# Designing a minibinder for the helix-and-loop face of an ASCH domain-containing protein

This site poses a mixed chemical problem. Greasy and aromatic side chains sit beside acidic ones, and exposed loop backbone offers hydrogen bonds to any partner that can reach it. A binder has to bury the first, respect the charge of the second and satisfy the third, all from one small surface. The target is an ASCH domain-containing protein from the Patescibacteria group, and the binder is a 77-residue helical minibinder rich in arginine. The structures and the effects on binding described here are all computed with a structure prediction model, not measured.

Target sequence: MKTLKFDEKFVGPILAGEKTNTWRLFDEKNLKTGDEIEFINKQTGETFAKAKLTDVFEKPFKDLTPEDFEGHEKFPSEKEMFETYSKYYGKQVSSQTPVKIIHFKLL

Starting binder sequence: GAAAITEAEIERIVGQQRGRYRFYLYLILRRIQRLSGRRRRRRSRRIRRRIRRAARMLYRYLPEDPEVRALIARVLG

Predicted complex (target, then binder):
Amino acid sequence: MKTLKFDEKFVGPILAGEKTNTWRLFDEKNLKTGDEIEFINKQTGETFAKAKLTDVFEKPFKDLTPEDFEGHEKFPSEKEMFETYSKYYGKQVSSQTPVKIIHFKLL
Amino acid sequence: GAAAITEAEIERIVGQQRGRYRFYLYLILRRIQRLSGRRRRRRSRRIRRRIRRAARMLYRYLPEDPEVRALIARVLG
Repeated sequence: MKTLKFDEKFVGPILAGEKTNTWRLFDEKNLKTGDEIEFINKQTGETFAKAKLTDVFEKPFKDLTPEDFEGHEKFPSEKEMFETYSKYYGKQVSSQTPVKIIHFKLL
Repeated sequence: GAAAITEAEIERIVGQQRGRYRFYLYLILRRIQRLSGRRRRRRSRRIRRRIRRAARMLYRYLPEDPEVRALIARVLG
């Protein structure tokens, strides 16, 4: 079973149906629409949900649309968005960096 | 033209906002600008529907902003 790990702060919003979209950078997983995934609390290591991926696609950050933010946390600026992901991955993030957009529905 | 959204209008509306939604609101306004620009007399029913959808997204965060409402009314004609 493929898995996705989430920071504990997202567990509540995911279970509440408020977060239905996650973004991954530099991701080598072969995730596809229709995959069933276990969601893991990063801090506890525990499975907290199972989900079906309803849409998976990739685009550079410069091509993000408002629809790509549905069910996803927002950012005060483009610069702060890039800084958030740069800190998270320890790599430079820019408008050219590909982002994998993953929509899901809890099972 | 009468339906065109300017960069100055986008900057003014976004510049009045504080908090984590500013970039998201900027993207919505850019979407509306692109959909409504260039060939306004040739806007299709499909393009008009997309503008209305984007406007609904914008209204969730700025429901009573008079500049936003006037801008959307102008764009939809």

On the target, Pro66, Glu67, Phe69, Glu78 and Met81 lie in helices, while Lys62 to Thr65, Glu70 and Lys74 to Ser77 lie in loops. The binder meets them mostly with its second helix. Phe23 packs on Phe69, Ser77, Glu78 and Met81; Tyr24 covers Pro66, Phe69 and Lys74 and hydrogen-bonds to Glu70. Ile28 and Arg31 pack on Pro66, joined there by Met57 from the third helix. Each variant below is built on the working design, meaning the best binder so far.

## 1. Leu27→Ile

Leu27 sits in the middle of the binder's second helix and packs on the target's Phe69. The change swaps it for isoleucine, a side chain of the same size and greasiness but a different shape.

Assessed Leu27→Ile; the binder is predicted to outperform the starting design, and the change is carried forward. Ile27 now packs on Thr65 and Pro66 as well as Phe69, and the binder's Arg30 gains a hydrogen bond to the backbone of Lys62. The branched side chain probably suits this greasy patch better.

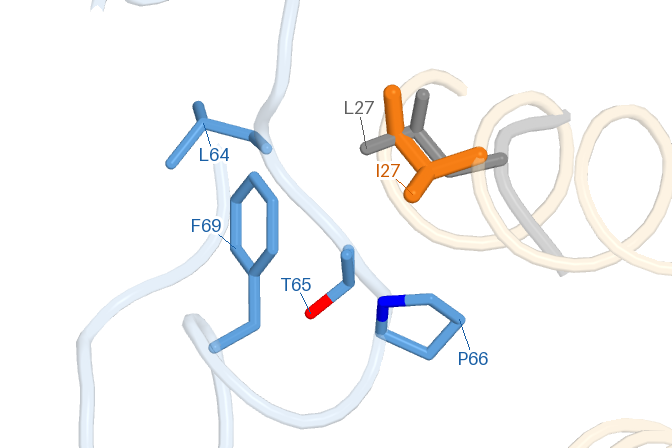
Close-up of Leu27→Ile, with the old side chain in gray, the new one in orange and target residues Leu64, Thr65, Pro66 and Phe69 in blue. Each close-up shows one of several predicted models, with close polar atoms joined by dashes; some don't hold up in repeat predictions, and the text doesn't count them.

## 2. Arg20→Gly / Arg31→Tyr

Arg20, in the loop before the second helix, shares a backbone-to-backbone hydrogen bond with the target's Phe75. Arg31, further along that helix, packs on Pro66 and forms a salt bridge with Glu67. This variant replaces the first with glycine and the second with tyrosine.

When Arg20→Gly / Arg31→Tyr is introduced into the working design, predicted binding is left essentially unchanged, so the working design stays as it was. Gly20 keeps only light contact with Lys74, Phe75 and Pro76, and backbone hydrogen bonds to Phe75 are lost from both position 20 and Phe23. Arg22 also loses its bond to the backbone of Pro76. In return, Tyr31 packs on Thr65 and Pro66, and the binder's Arg53 picks up a salt bridge with Glu67. Gains and losses may simply offset each other.

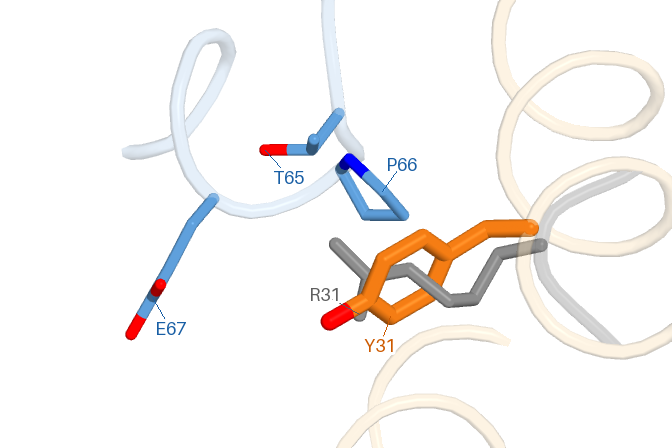
Close-up of Arg31→Tyr beside target residues Thr65, Pro66 and Glu67.

## 3. Ile32→Met

Ile32 is in the second helix but has no steady contact with the target. The change puts a longer, more flexible methionine in its place.

Here's the takeaway for Ile32→Met: predicted binding deteriorates sharply, and the change is dropped. The model no longer settles on a trustworthy placement for the binder, so there are no new contacts to read. Since Ile32 made none before, the interface does not explain the result.

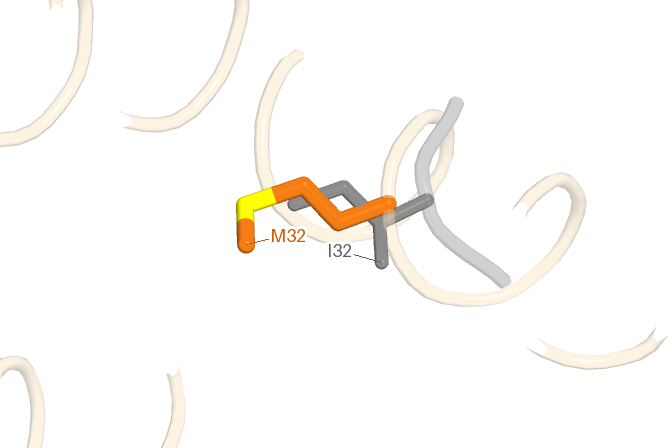
Close-up of Ile32→Met, where no target residue is near enough to be drawn.

## 4. Phe23→Leu

Phe23 lies near the start of the second helix. Its ring packs on the target's Phe69, Ser77, Glu78 and Met81, while its backbone hydrogen-bonds to that of Phe75. Leucine keeps the greasy character but removes the ring.

Assessed Phe23→Leu; the binder is predicted to fall far short of the working design, which stands. No dependable pose remains. Leucine is smaller and not aromatic, so it likely cannot fill the space the ring occupied among these four residues.

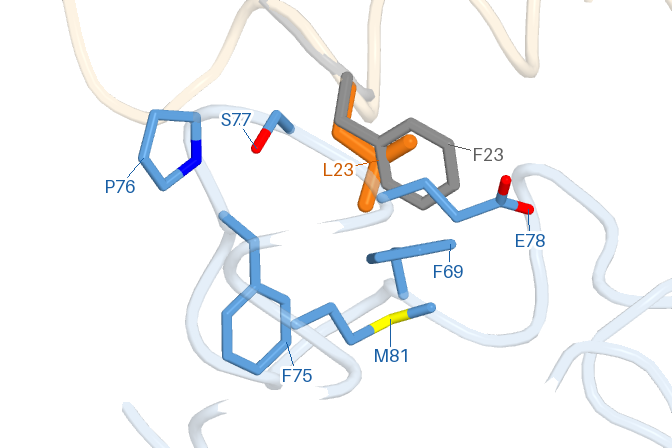
Close-up of Phe23→Leu, laid onto the earlier design's pose, with target residues Phe69, Phe75, Pro76, Ser77, Glu78 and Met81.

## 5. Arg22→Ala / Phe23→Lys

Two neighbors change together. Arg22 uses its side chain to hydrogen-bond to the backbone of the target's Pro76, and alanine cannot do that. Phe23, with the contacts just described, becomes a charged lysine.

When Arg22→Ala / Phe23→Lys is introduced into the working design, predicted binding is greatly weakened, and neither change is kept. The predicted complex loses its definition. A charged chain is a likely misfit in Phe23's largely greasy surroundings, but the pair cannot show how much the loss of Arg22 adds.

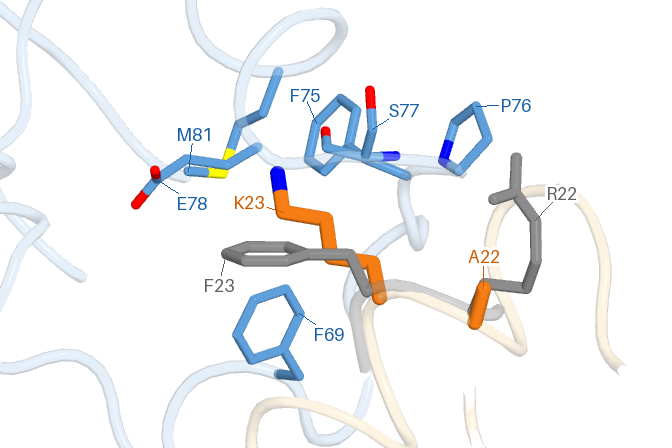
Close-up of Phe23→Lys and Arg22→Ala, laid onto the earlier design's pose, with target residues Phe69, Phe75, Pro76, Ser77, Glu78 and Met81.

## 6. Arg31→Met

Arg31 packs on the target's Pro66 and pairs its positive charge with Glu67. Methionine can still offer a greasy surface, but it carries no charge.

Here's the takeaway for Arg31→Met: predicted binding deteriorates, and arginine stays. Met31 still packs on Pro66, while the salt bridge with Glu67 is gone. That is the visible difference, though one comparison does not prove it is the cause.

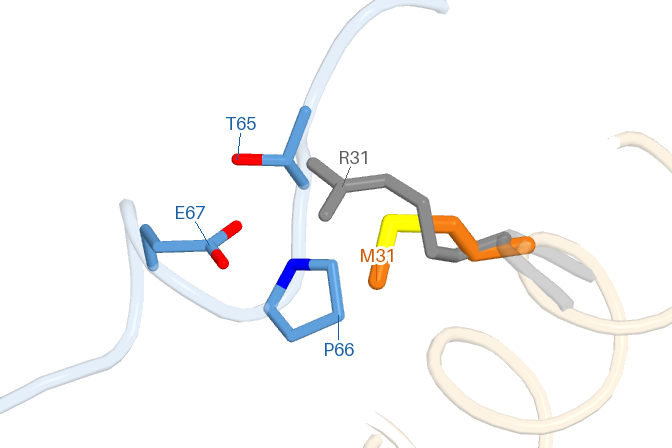
Close-up of Arg31→Met beside target residues Thr65, Pro66 and Glu67.

## 7. Arg30→Glu

Arg30, in the second helix, reaches the loop that leads into the target's Pro66, where its side chain hydrogen-bonds to the backbone of Lys62 and Leu64. Glutamate reverses the charge and shortens the side chain.

Assessed Arg30→Glu; the binder is predicted to underperform the working design by a wide margin, and the change is rejected. The model offers no reliable arrangement of the two proteins. A shorter, acidic side chain is probably a poor stand-in for arginine's hydrogen bonding here.

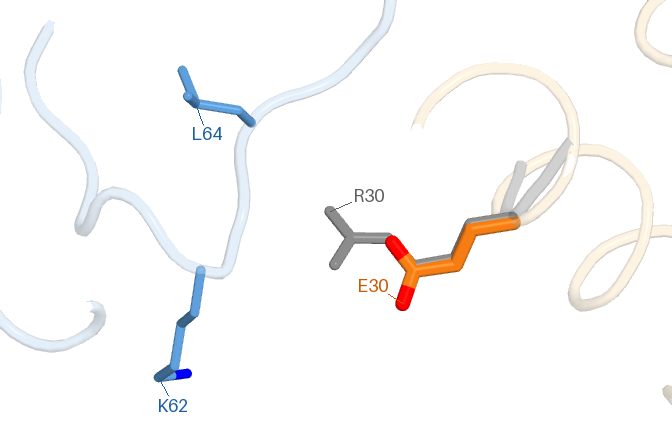
Close-up of Arg30→Glu, laid onto the earlier design's pose, with target residues Lys62 and Leu64.

## 8. Arg20→Ile / Arg31→Lys / Tyr61→Gln

Three positions change at once. Arg20 contributes its backbone hydrogen bond to Phe75, and Arg31 contributes its packing on Pro66 and its salt bridge with Glu67. Tyr61, in the third helix, only grazes the target's Lys74.

When Arg20→Ile / Arg31→Lys / Tyr61→Gln is introduced into the working design, predicted binding is severely weakened, and all three changes are set aside. No pose emerges with confidence. Lysine even preserves the charge at position 31, so the contacts give no clear reason, and the blame cannot be divided.

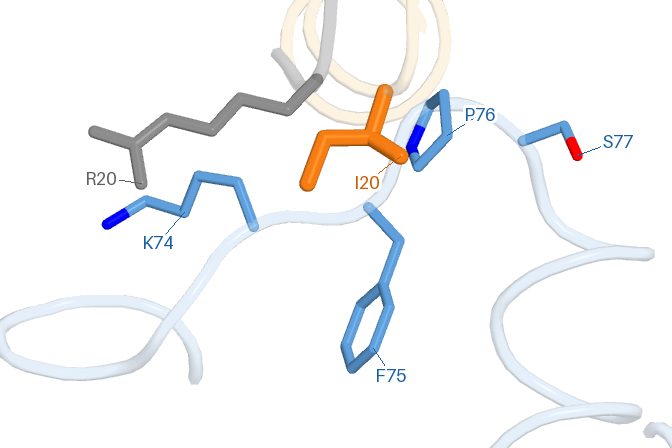
Close-up of Arg20→Ile, laid onto the earlier design's pose, with target residues Lys74, Phe75, Pro76 and Ser77.

## 9. Ala3→Arg / Arg20→Pro / Tyr21→Asn

Ala3 sits in a loop away from the target. Arg20 holds its backbone hydrogen bond to Phe75, and Tyr21, at the start of the second helix, lightly touches Lys74 and Phe75. They become arginine, proline and asparagine.

Here's the takeaway for Ala3→Arg / Arg20→Pro / Tyr21→Asn: predicted binding improves, and all three changes join the working design. The contacts hardly move. Pro20 keeps the backbone bond to Phe75, Asn21 touches the same two residues as lightly as tyrosine did, and Arg3 remains clear of the target. The interface therefore does not account for the gain, nor does it say which change matters.

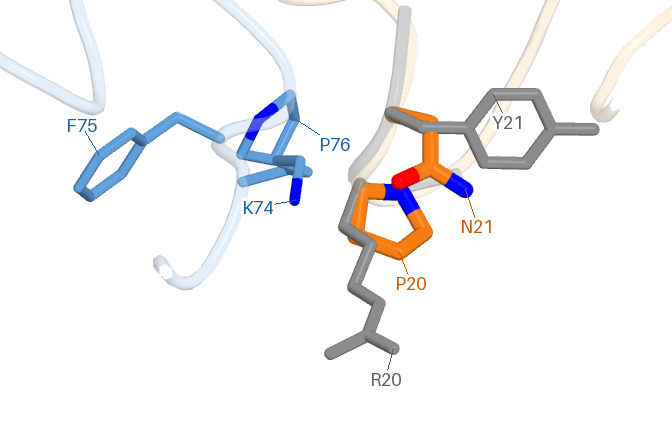
Close-up of Arg20→Pro and Tyr21→Asn beside target residues Lys74, Phe75 and Pro76.

## 10. Arg22→Ile / Tyr24→Trp / Ile27→Tyr

Arg22 packs on the target's Pro76 and hydrogen-bonds to its backbone. Tyr24 packs on Pro66, Phe69 and Lys74, and Ile27 covers Thr65, Pro66 and Phe69. Here they turn into isoleucine, tryptophan and tyrosine.

Assessed Arg22→Ile / Tyr24→Trp / Ile27→Tyr; the binder is predicted to do far worse than the working design, which is unchanged. The placement becomes uncertain. Two larger aromatic side chains may crowd a patch that is already filled, but the variant does not separate them from the loss of Arg22.

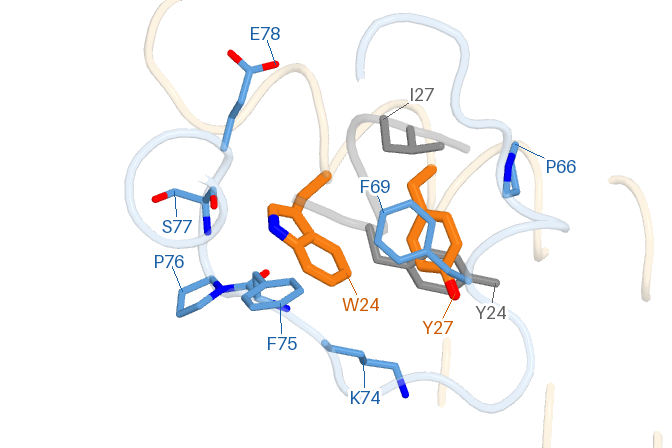
Close-up of Tyr24→Trp and Ile27→Tyr with target residues Pro66, Phe69, Lys74, Phe75, Pro76, Ser77 and Glu78.

## 11. Ile27→Leu / Arg30→Lys / Arg31→Tyr

This variant returns position 27 to leucine, trades Arg30 for lysine and places tyrosine at 31. At stake are Ile27's packing on Thr65, Pro66 and Phe69, Arg30's bonds to the backbone of Lys62 and Leu64, and Arg31's contacts with Pro66 and Glu67.

When Ile27→Leu / Arg30→Lys / Arg31→Tyr is introduced into the working design, predicted binding is weakened by a large amount, and nothing is carried forward. Leu27 packs on Phe69 alone, and Lys30 has no steady contact. Tyr31 packs on Thr65 and Pro66, Tyr24 gains a hydrogen bond to the backbone of Pro66, and Met57 packs on Glu70. Meanwhile Arg22 lets go of Pro76, and Phe23 loses its backbone bond to Phe75. The losses are widespread, and no single change can be held responsible.

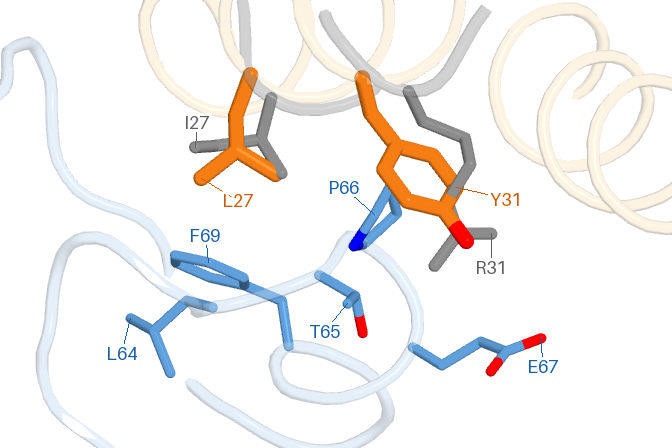
Close-up of Ile27→Leu and Arg31→Tyr beside target residues Leu64, Thr65, Pro66, Glu67 and Phe69.

## 12. Pro20→Gln / Phe23→Ile

Pro20 and Phe23 both hydrogen-bond through their backbones to the target's Phe75, and Phe23 also packs its ring on Phe69, Ser77, Glu78 and Met81. Glutamine and isoleucine replace them.

Here's the takeaway for Pro20→Gln / Phe23→Ile: predicted binding deteriorates badly, and the working design stays put. The binder has no well-defined seat on the target. Isoleucine, like leucine, lacks the size and aromatic ring of phenylalanine, which probably hurts; the share due to Gln20 is unknown.

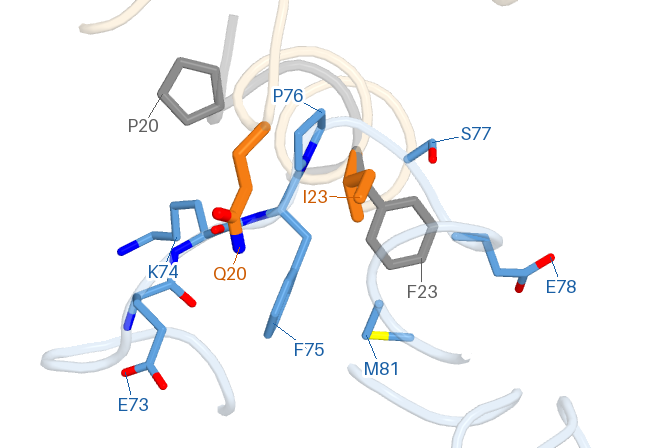
Close-up of Phe23→Ile and Pro20→Gln, laid onto the earlier design's pose, with target residues Glu73, Lys74, Phe75, Pro76, Ser77, Glu78 and Met81.

## 13. Arg30→Lys / Arg40→Asp

Arg30 again gives up its side-chain bonds to the backbone of Lys62 and Leu64, this time to a lysine that keeps the positive charge. Arg40, in a loop with no steady target contact, becomes aspartate.

Assessed Arg30→Lys / Arg40→Asp; the binder is predicted to underperform the working design, and both changes are dropped. Lys30 makes no steady contact, and Asp40 makes none either. Charge alone seems not to replace arginine's hydrogen bonding at position 30, although the change at 40 keeps this from being a clean test.

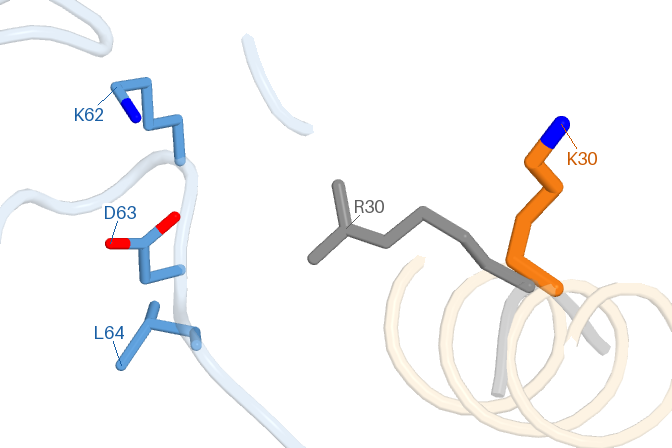
Close-up of Arg30→Lys beside target residues Lys62, Asp63 and Leu64.

## 14. Arg22→Gln / Ile28→Tyr

Arg22 packs on the target's Pro76 and bonds to its backbone, while Ile28 packs on Pro66. Glutamine is polar but uncharged and shorter than arginine; tyrosine is much bulkier than isoleucine.

When Arg22→Gln / Ile28→Tyr is introduced into the working design, predicted binding is heavily weakened, and the original pair remains. The modelled interface is no longer reliable. Tyrosine's extra bulk against Pro66 is one possible reason, but the two changes are not separated.

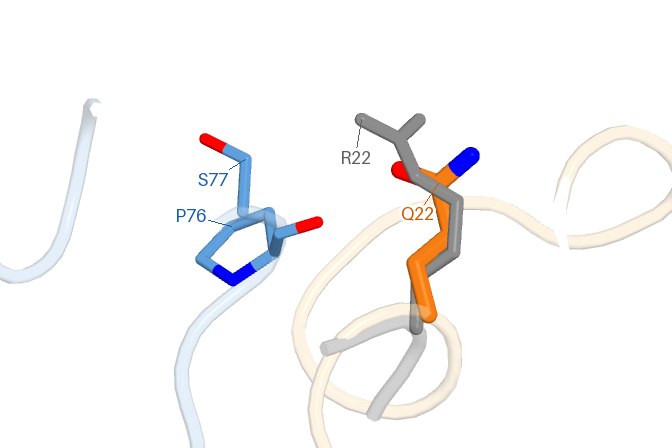
Close-up of Arg22→Gln, laid onto the earlier design's pose, with target residues Pro76 and Ser77.

## 15. Phe23→His / Ile27→Leu / Met57→Arg

Phe23 and Ile27 both pack on the target's Phe69 as part of their wider contacts, and Met57 packs on Pro66. They become histidine, leucine and arginine, the last offering a positive charge near acidic residues.

Here's the takeaway for Phe23→His / Ile27→Leu / Met57→Arg: predicted binding deteriorates greatly, and none of the changes survives. His23 keeps its backbone bond to Phe75 and its packing on Ser77, Glu78 and Met81, but loses Phe69. Leu27 packs only on Phe69. Arg57 forms salt bridges with Glu67 and Glu70, yet Arg30 loses its bonds to Lys62 and Leu64. The new charge pairs evidently do not make up for the combined losses in the model.

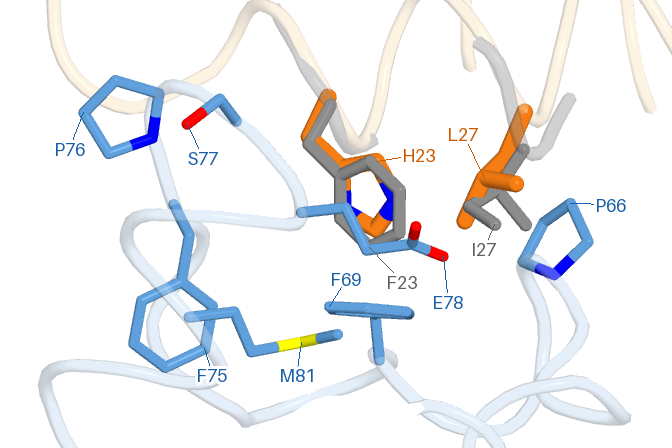
Close-up of Phe23→His and Ile27→Leu beside target residues Pro66, Phe69, Phe75, Pro76, Ser77, Glu78 and Met81.

## 16. Gln16→Arg / Arg31→Glu

Gln16, in the first helix, has no steady target contact and becomes arginine. Arg31, with its packing on Pro66 and salt bridge with Glu67, becomes glutamate, which reverses its charge.

Assessed Gln16→Arg / Arg31→Glu; the binder is predicted to outperform the working design, and both changes are adopted. Glu31 still packs on Pro66 but now sits close to Glu67, a like charge that would normally be unfavorable. Arg16 stays out of contact. The interface does not explain the improvement, and the two changes cannot be told apart.

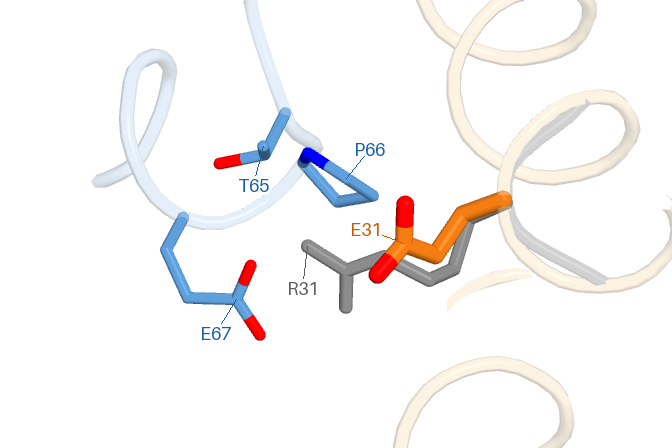
Close-up of Arg31→Glu beside target residues Thr65, Pro66 and Glu67.

## The resulting design

This last variant is the overall best, predicted to bind far better than the starting design, with a confidently modelled interface. It carries Ala3→Arg, Gln16→Arg, Arg20→Pro, Tyr21→Asn, Leu27→Ile and Arg31→Glu.

Final binder sequence: GARAITEAEIERIVGRQRGPNRFYLYIILREIQRLSGRRRRRRSRRIRRRIRRAARMLYRYLPEDPEVRALIARVLG

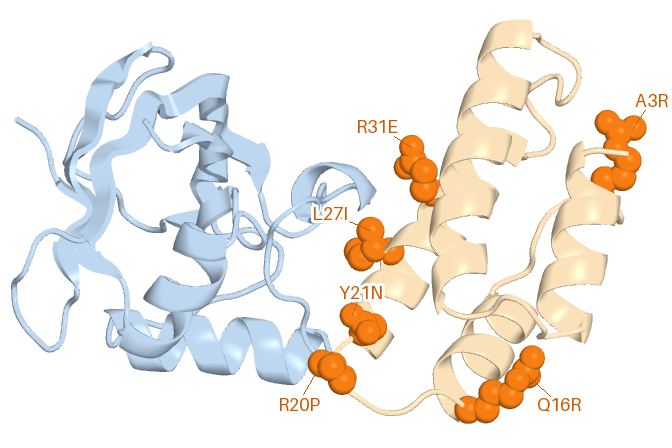
The whole final complex, with the target in pale blue, the binder in pale orange and the side chains that differ from the start as orange spheres.

## What this target wants from a binder

The predictions favor a large aromatic side chain at binder position 23, set among the target's Phe69, Ser77, Glu78 and Met81. Leucine fails there on its own, and lysine, isoleucine and histidine all appear in variants that fall far behind. Position 27 favors a compact, branched greasy side chain: isoleucine beats leucine in a direct comparison, while tyrosine appears only in a losing combination.

Position 30 favors arginine, which reaches the backbone of Lys62 and Leu64. Glutamate fails there alone, and lysine loses the contact in both variants that carry it, though always with other changes. Arg22, Tyr24, Ile28 and Met57 are best kept as they are, but more tentatively, since each was altered only in company. Arg53, never altered, supplies a salt bridge to Glu67 in the final model.

Position 20 mainly offers its backbone to Phe75, and proline is compatible with that. Position 31 resists a simple charge rule: methionine alone is worse, tyrosine with Gly20 is neutral, and glutamate with Arg16 is better. What to avoid is shrinking or charging position 23, giving up Arg30's hydrogen bonds, or expecting new salt bridges to pay for lost packing. Ile32 also deserves caution, because changing it to methionine is predicted to be very costly even though it touches nothing on the target.